# Mutating an antibody Fv against Tctex-1

Target, Tctex-1 (residues unprefixed): MSAATKGSSTEKVYKHLKAAVDLAIGNGEYHHGLLPELHTNIVSYAMKKLAAMRASATKAIVTCTIVQNTGAGFHIGNATRWDESADSMVTYKFTNAALTIIVTAYLVSC

Starting Fv (heavy chain H:, light chain L:, each numbered sequentially): VH: QVQLVQSGAEVKKPGASVKVSCKAFGYTFTDYIIHWVRQAPGQGLEWVGWIIPNNGATRYAQKFQGRVTMTRDTSISTAYMELSRLRSDDTAVYYCARIDLESPDYLDSWGQGTMVTVSS VL: DIQMTQSPSSVSASVGDRVTIACQASQYIIDDLNWYQQRPGKAPQLLIYAASNLYSGVPSRFSGSGSGTDFTLTINSLQPEDFATYYCQQSYTILLTFGGGTKLEIK

Predicted starting complex, target first:
Amino acid sequence: MSAATKGSSTEKVYKHLKAAVDLAIGNGEYHHGLLPELHTNIVSYAMKKLAAMRASATKAIVTCTIVQNTGAGFHIGNATRWDESADSMVTYKFTNAALTIIVTAYLVSC
Amino acid sequence: QVQLVQSGAEVKKPGASVKVSCKAFGYTFTDYIIHWVRQAPGQGLEWVGWIIPNNGATRYAQKFQGRVTMTRDTSISTAYMELSRLRSDDTAVYYCARIDLESPDYLDSWGQGTMVTVSS
Amino acid sequence: DIQMTQSPSSVSASVGDRVTIACQASQYIIDDLNWYQQRPGKAPQLLIYAASNLYSGVPSRFSGSGSGTDFTLTINSLQPEDFATYYCQQSYTILLTFGGGTKLEIK
Repeated sequence: MSAATKGSSTEKVYKHLKAAVDLAIGNGEYHHGLLPELHTNIVSYAMKKLAAMRASATKAIVTCTIVQNTGAGFHIGNATRWDESADSMVTYKFTNAALTIIVTAYLVSC
Repeated sequence: QVQLVQSGAEVKKPGASVKVSCKAFGYTFTDYIIHWVRQAPGQGLEWVGWIIPNNGATRYAQKFQGRVTMTRDTSISTAYMELSRLRSDDTAVYYCARIDLESPDYLDSWGQGTMVTVSS
Repeated sequence: DIQMTQSPSSVSASVGDRVTIACQASQYIIDDLNWYQQRPGKAPQLLIYAASNLYSGVPSRFSGSGSGTDFTLTINSLQPEDFATYYCQQSYTILLTFGGGTKLEIK
């Protein structure tokens, strides 16, 4: 994947992550008992879209973190050792008064 | 042939409710999101909301929150939009249109529209 | 919400003319912009998707361009059936928004 192709692909990945959240979020309220379903709906949609857009041999990892906004704070980070010209990471963050959702996709060439 | 067929024109008084139907033909109903879009006489297109027929999930434009309810009956491939507490400025043609759930890129088929007139 | 601003609101033109219609998004939307044609008394019909791709059956005199926030619909050599209202619509989110429309009238 060239740098130019990676840039265009990254923008499309971001759109797919945003759609995954937008389609699943409902009224945006925090309901602890419903989080597994919300999480599954987001990850399943995102992974399906990433699989459909692959024209090359790449692997995808999708993570989804859902946090109630209580004021306590949290930190999420990552580290990668990969090929900057072929591998990519895209993050979409949704936040409202009740919750924050962070969805990250890692696209890694074989 | 893909076709969305809507119920007939309605005339209502302020404060009443209206329920418009949209029956799908020629495709798998649960593969598409149904959007509702309205157009007041002489005005532009205004998005009202969507429903995912597969699971019944909905999202409404903020302007309609609390007054609109979208439902569906997958056994007859039909989506519904109900708008309550009608006002004169709800007078419009109401369209249903579909977007592929797997590629939600554009509205590729539209119903013929349902005129809803709200007058005293 | 993503605001879509269309200009002009109306334009008068003659058969054979070339017309350009502009659409501006309030934020970056990549190329996720569609164009619809609405003839009087009819439902809208898709013309162009993803800024520049002609939908099936649409005449080649229609073209679209742009990316980011600024988009253009061009109609080369207007035909009598092209006198209609044109709408842009963003598909960057599933929470759709439309431009205000451009009415194309015969001069």

Every structure and effect on binding here is a computed prediction, not a measurement.

## 1. L:T93I + L:I94L

Does L:T93I + L:I94L push affinity up or down?

Prediction: Down, so the starting design stays. In CDR-L3, L:Thr93 originally rests against target Lys18, and L:Ile94 against Asp22 and Leu23. The mutant cannot be placed reliably, and neither mutation can be blamed alone.

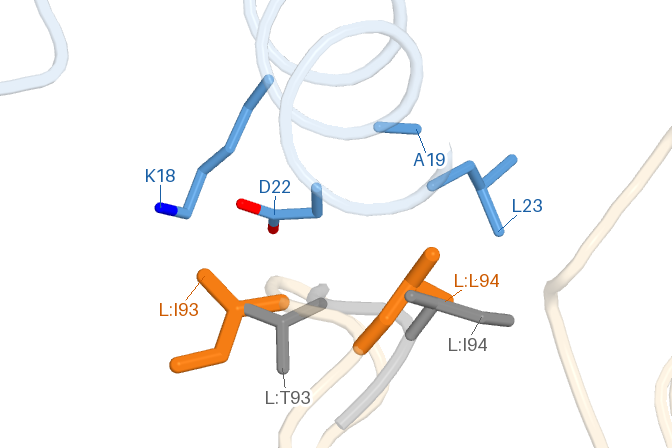
L:T93I + L:I94L near Lys18, Asp22 and Leu23, with old side chains gray, new ones orange and target residues blue. In every panel, a dashed line is a polar contact in that particular model; the discussion ignores those that don't recur across predictions.

## 2. L:I30H

What is L:I30H likely to do to binding?

Prediction: Likely nothing. This CDR-L1 position trades contact with Glu11 for contacts with Ser8 and Lys12, including a hydrogen bond to the Ser8 backbone. The exchange appears even, and L:Ile30 stays.

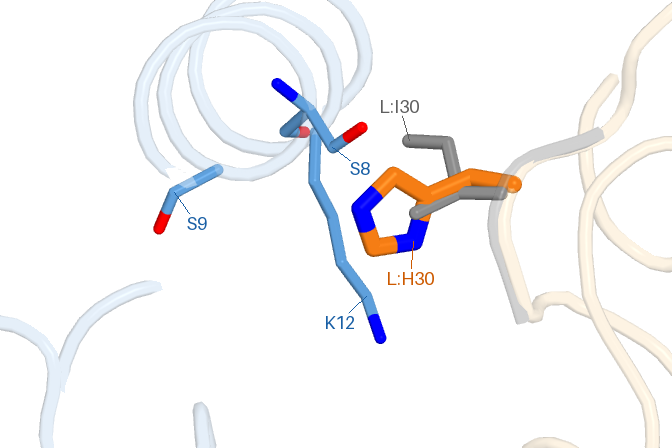
L:I30H beside Ser8 and Lys12, with the old binder overlaid on the new pose.

## 3. L:Y28L + L:I30R

How does L:Y28L + L:I30R compare with the best design so far?

Prediction: It probably underperforms and is dropped. Both original CDR-L1 residues touch Glu11, and L:Tyr28 makes a hydrogen bond that leucine's side chain cannot. That loss may matter, but the mutant has no dependable pose to inspect.

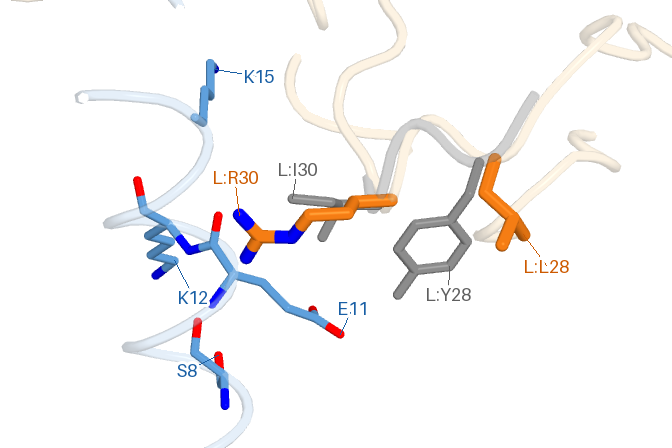
L:Y28L + L:I30R overlaid on the earlier pose, near Glu11, Lys12 and Lys15.

## 4. H:E102D

Does H:E102D make a weaker binder?

Prediction: Not weaker, just equivalent. The shorter CDR-H3 acid keeps the salt bridge to Lys48 and loses a backbone hydrogen bond to Lys49, apparently at little cost. It is not adopted.

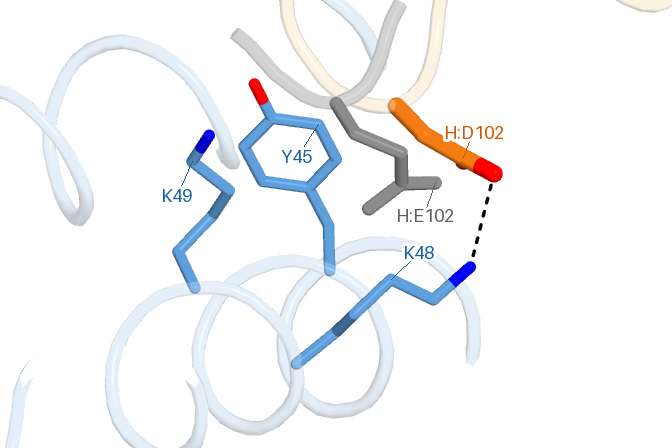
H:E102D with Tyr45, Lys48 and Lys49.

## 5. L:I94T

Does L:I94T improve recognition of the target?

Prediction: Yes, greatly, making this the best design so far. Threonine keeps the contacts with Asp22 and Leu23 and adds Ala19, so a smaller, more polar residue may fit this helix better. Elsewhere, H:Ile33 meets Leu23, H:Leu101 meets Tyr45, and H:Asp105 gains a salt bridge to Lys49.

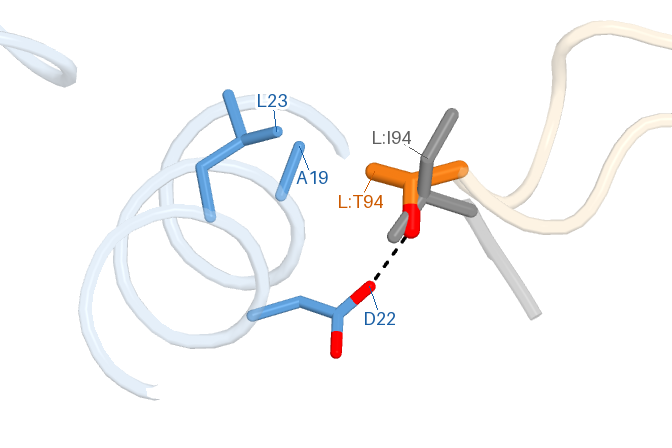
L:I94T with Ala19, Asp22 and Leu23.

## 6. H:I52V

Would H:I52V move affinity up or down?

Prediction: Up, and it is carried forward. In CDR-H2, valine holds on to Leu23 but gives up Tyr45. Trimming a methyl group may let the loop settle, since H:Asn55 gains a hydrogen bond to the Leu23 backbone, although L:Thr94 loses touch with Leu23.

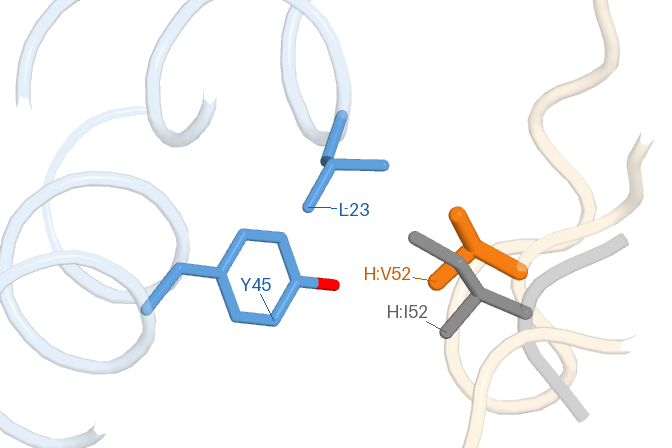
H:I52V with Leu23 and Tyr45.

## 7. L:Y28F

What should L:Y28F do to binding?

Prediction: Likely diminish it, so L:Tyr28 stays. Tyrosine lies against Glu11 and hydrogen-bonds to it, whereas phenylalanine only grazes it. The hydroxyl appears to secure this contact.

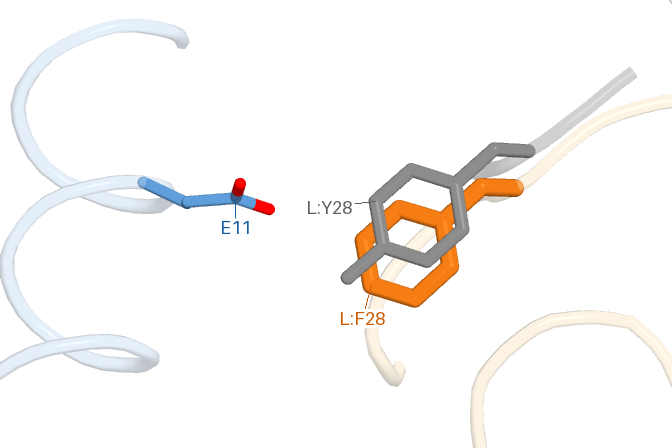
L:Y28F beside Glu11.

## 8. H:L101P

How does H:L101P fare against the best design so far?

Prediction: It probably matches it and is not kept. Proline preserves this CDR-H3 contact with Tyr45, and its backbone hydrogen-bonds to Lys49. Lost hydrogen bonds from H:Asn55 to Tyr45 and H:Asp100 to Lys49 may offset that gain.

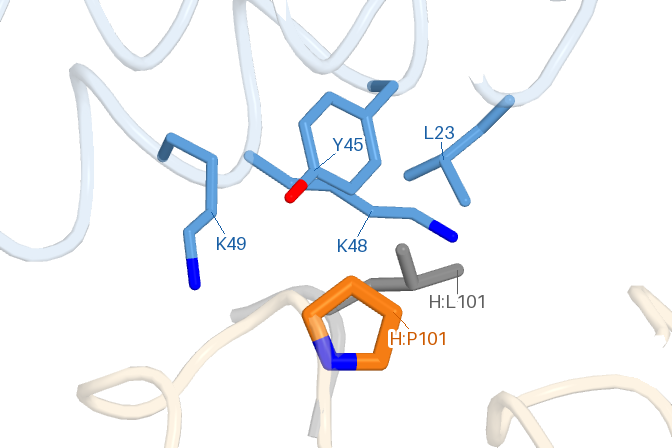
H:L101P near Tyr45 and Lys49.

## 9. H:E102D

With L:I94T + H:I52V in place, does H:E102D weaken binding?

Prediction: No, it is about equivalent. Either acid now touches Lys48 without a salt bridge, which suggests that the charge contributes little. The mutation is left out.

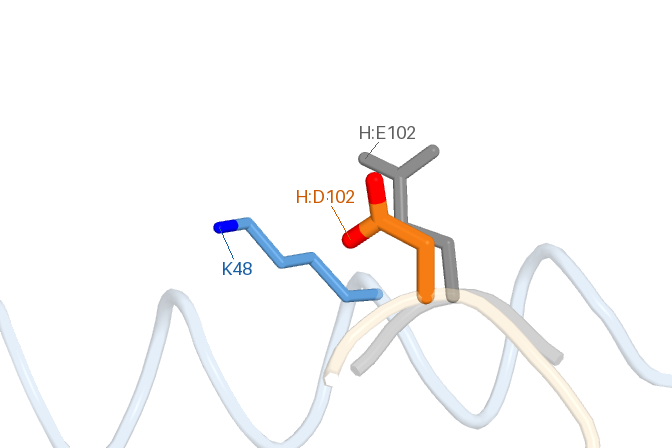
H:E102D beside Lys48.

## 10. H:I33V + H:E102A

Does H:I33V + H:E102A confer better recognition?

Prediction: Yes, recognition improves, and both are kept. H:Val33 in CDR-H1 retains isoleucine's contact with Leu23. H:Ala102 merely brushes Lys48, Lys49 and Ala52, where glutamate lay against Lys48.

The benefit may come through CDR-H2: H:Asn54 now meets Tyr45, H:Arg59 meets Gly26, and H:Thr58 bonds backbone to backbone with Asn27. Neither mutation can be credited alone.

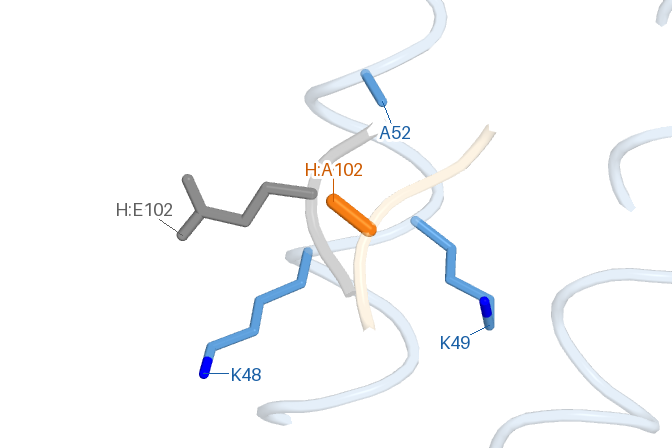
H:E102A with Lys48, Lys49 and Ala52.

## 11. H:T58Y

Does H:T58Y send affinity up or down?

Prediction: Neither direction, it seems. The hydrogen bond to Asn27, in a target loop, joins two backbones and survives the swap. Tyrosine adds contact with Asn27 for no evident benefit, so H:Thr58 stays.

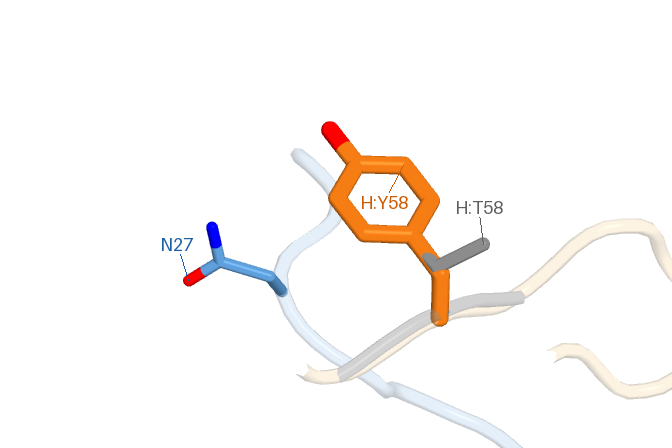
H:T58Y beside Asn27.

## 12. H:L101Q

What is the likely effect of H:L101Q on binding?

Prediction: Likely a decrease, so H:Leu101 remains. Glutamine still touches Tyr45, but the backbone hydrogen bond to Lys49 disappears, as do the bonds from H:Asn54 and H:Asn55 to Tyr45. Since proline is tolerated, this spot beside the aromatic ring seems to prefer a nonpolar residue.

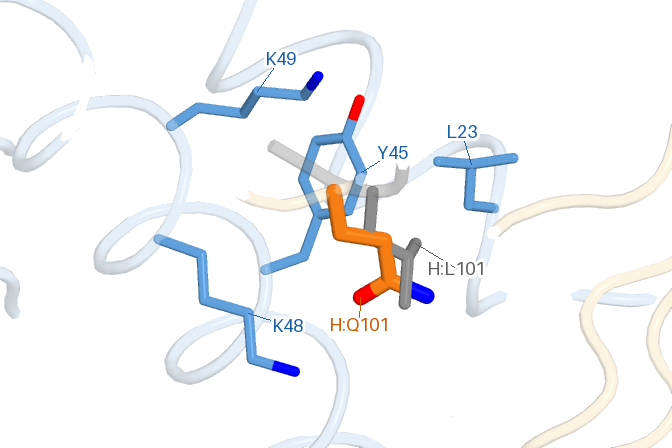
H:L101Q near Tyr45 and Lys49.

## 13. L:I30E

How does L:I30E measure up to the best design so far?

Prediction: It probably falls far short and is discarded. Isoleucine touches Glu11 and Lys12, while glutamate forms a salt bridge with Lys12 and leaves Glu11. The binder shifts, gaining some CDR-H2 contacts but separating H:Val33 from Leu23 and H:Asn54 from Tyr45. Repulsion from Glu11 is a plausible cause.

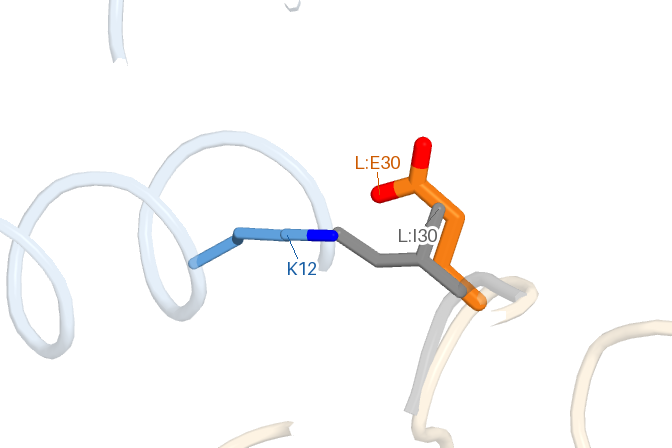
L:I30E beside Lys12, with the old binder overlaid on the new pose.

## 14. H:W50R + L:I30E

Is the H:W50R + L:I30E mutant a weaker binder?

Prediction: Yes, far weaker, and neither mutation is kept. H:Trp50 in CDR-H2 covers Asp22, Leu23 and Gly26. Arginine gains a salt bridge and hydrogen bond with Asp22 but loses Gly26, while L:Glu30 pairs with Lys12 close to the like-charged Glu11. Because L:I30E alone is very costly, arginine's share is unclear.

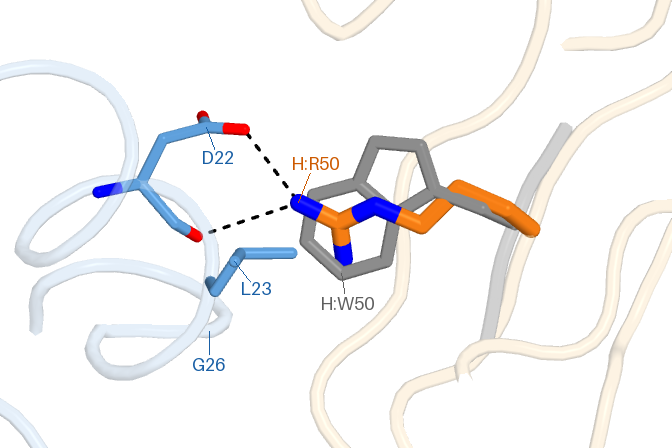
H:W50R with Asp22, Leu23 and Gly26.

## 15. H:D105Q

Does H:D105Q improve recognition?

Prediction: No, recognition worsens sharply, so H:Asp105 stays. This CDR-H3 aspartate forms salt bridges with both Lys15 and Lys49. Neutral glutamine finds no lasting contact and the binder shifts, suggesting that the charge anchors the pose.

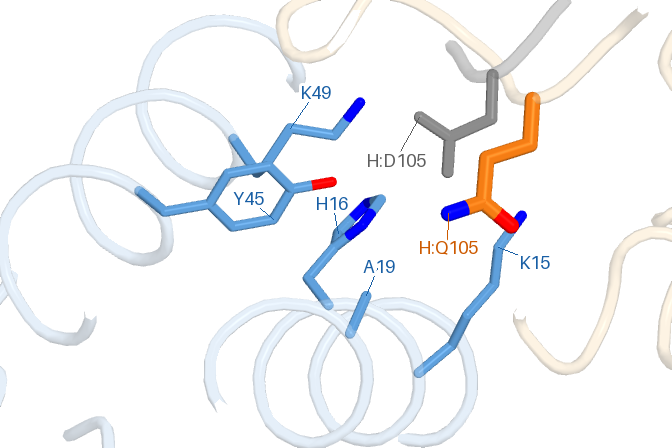
H:D105Q near Lys15, Tyr45 and Lys49.

## 16. H:W50K

Will H:W50K push affinity up or down?

Prediction: Far down, so H:Trp50 remains. Lysine exchanges the ring's broad contact with Asp22, Leu23 and Gly26 for a salt bridge to Asp22. H:Val33, H:Thr58 and H:Arg59 also lose contacts. A charge pair apparently cannot replace the large aromatic surface.

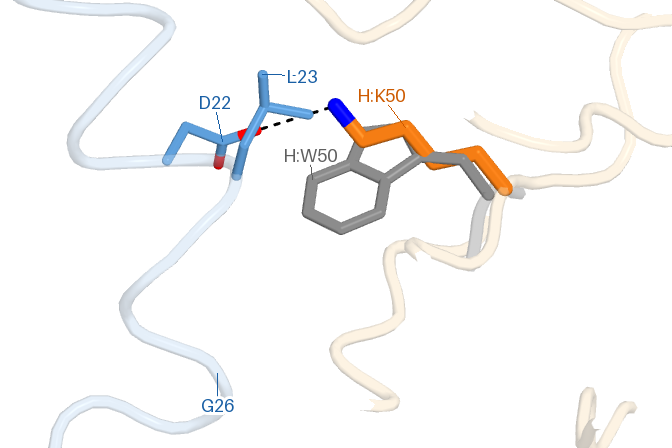
H:W50K with Asp22, Leu23 and Gly26.

## 17. L:I30K + L:D32Y

What is L:I30K + L:D32Y likely to do to binding?

Prediction: Likely diminish it greatly, so both are dropped. L:Lys30 keeps the Glu11 contact and hydrogen-bonds to Ser8, but leaves Lys12. L:Tyr32 still touches Lys15 but lacks aspartate's salt bridges to Lys12 and Lys15, and L:Asp31 loses its bridge to Lys12. Disrupted charge pairing in CDR-L1 may explain the result, though neither mutation is tested alone.

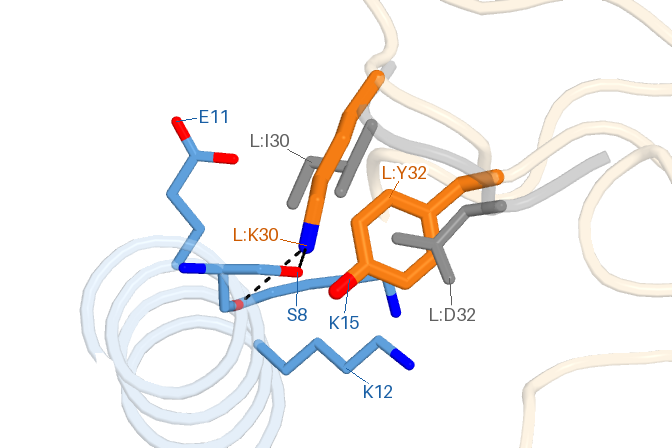
L:I30K + L:D32Y with Ser8, Glu11, Lys12 and Lys15.

## What the predictions favor

The best design overall carries L:I94T + H:I52V + H:I33V + H:E102A and is predicted to bind far better than the start.

Its sequence: VH: QVQLVQSGAEVKKPGASVKVSCKAFGYTFTDYVIHWVRQAPGQGLEWVGWIVPNNGATRYAQKFQGRVTMTRDTSISTAYMELSRLRSDDTAVYYCARIDLASPDYLDSWGQGTMVTVSS VL: DIQMTQSPSSVSASVGDRVTIACQASQYIIDDLNWYQQRPGKAPQLLIYAASNLYSGVPSRFSGSGSGTDFTLTINSLQPEDFATYYCQQSYTTLLTFGGGTKLEIK

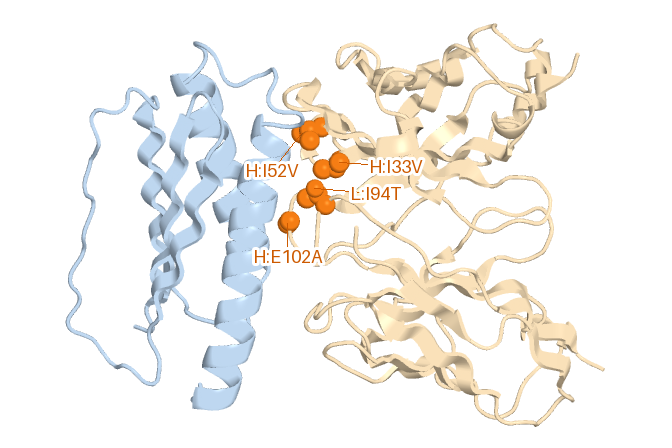
The final complex, with the target pale blue, the binder pale orange and side chains that differ from the start as orange spheres.

Facing target Lys12, Lys15 and Lys49, the predictions favor acids: H:Asp105 most clearly, and probably L:Asp32 and L:Asp31. Beside Glu11, they favor the hydroxyl of L:Tyr28 and isoleucine or histidine at L:30.

Around Leu23, they favor the broad ring of H:Trp50 with compact residues: L:Thr94, H:Val52 and perhaps H:Val33, which is tested only with H:Ala102. Against Tyr45, a nonpolar residue at H:101 fares best, while H:102 needs no acid and H:58 gains nothing from a ring.

The changes to avoid are neutralizing H:Asp105, removing the L:Tyr28 hydroxyl, putting glutamine at H:101, and trading the close contacts of H:Trp50 or L:Ile30 for a new salt bridge.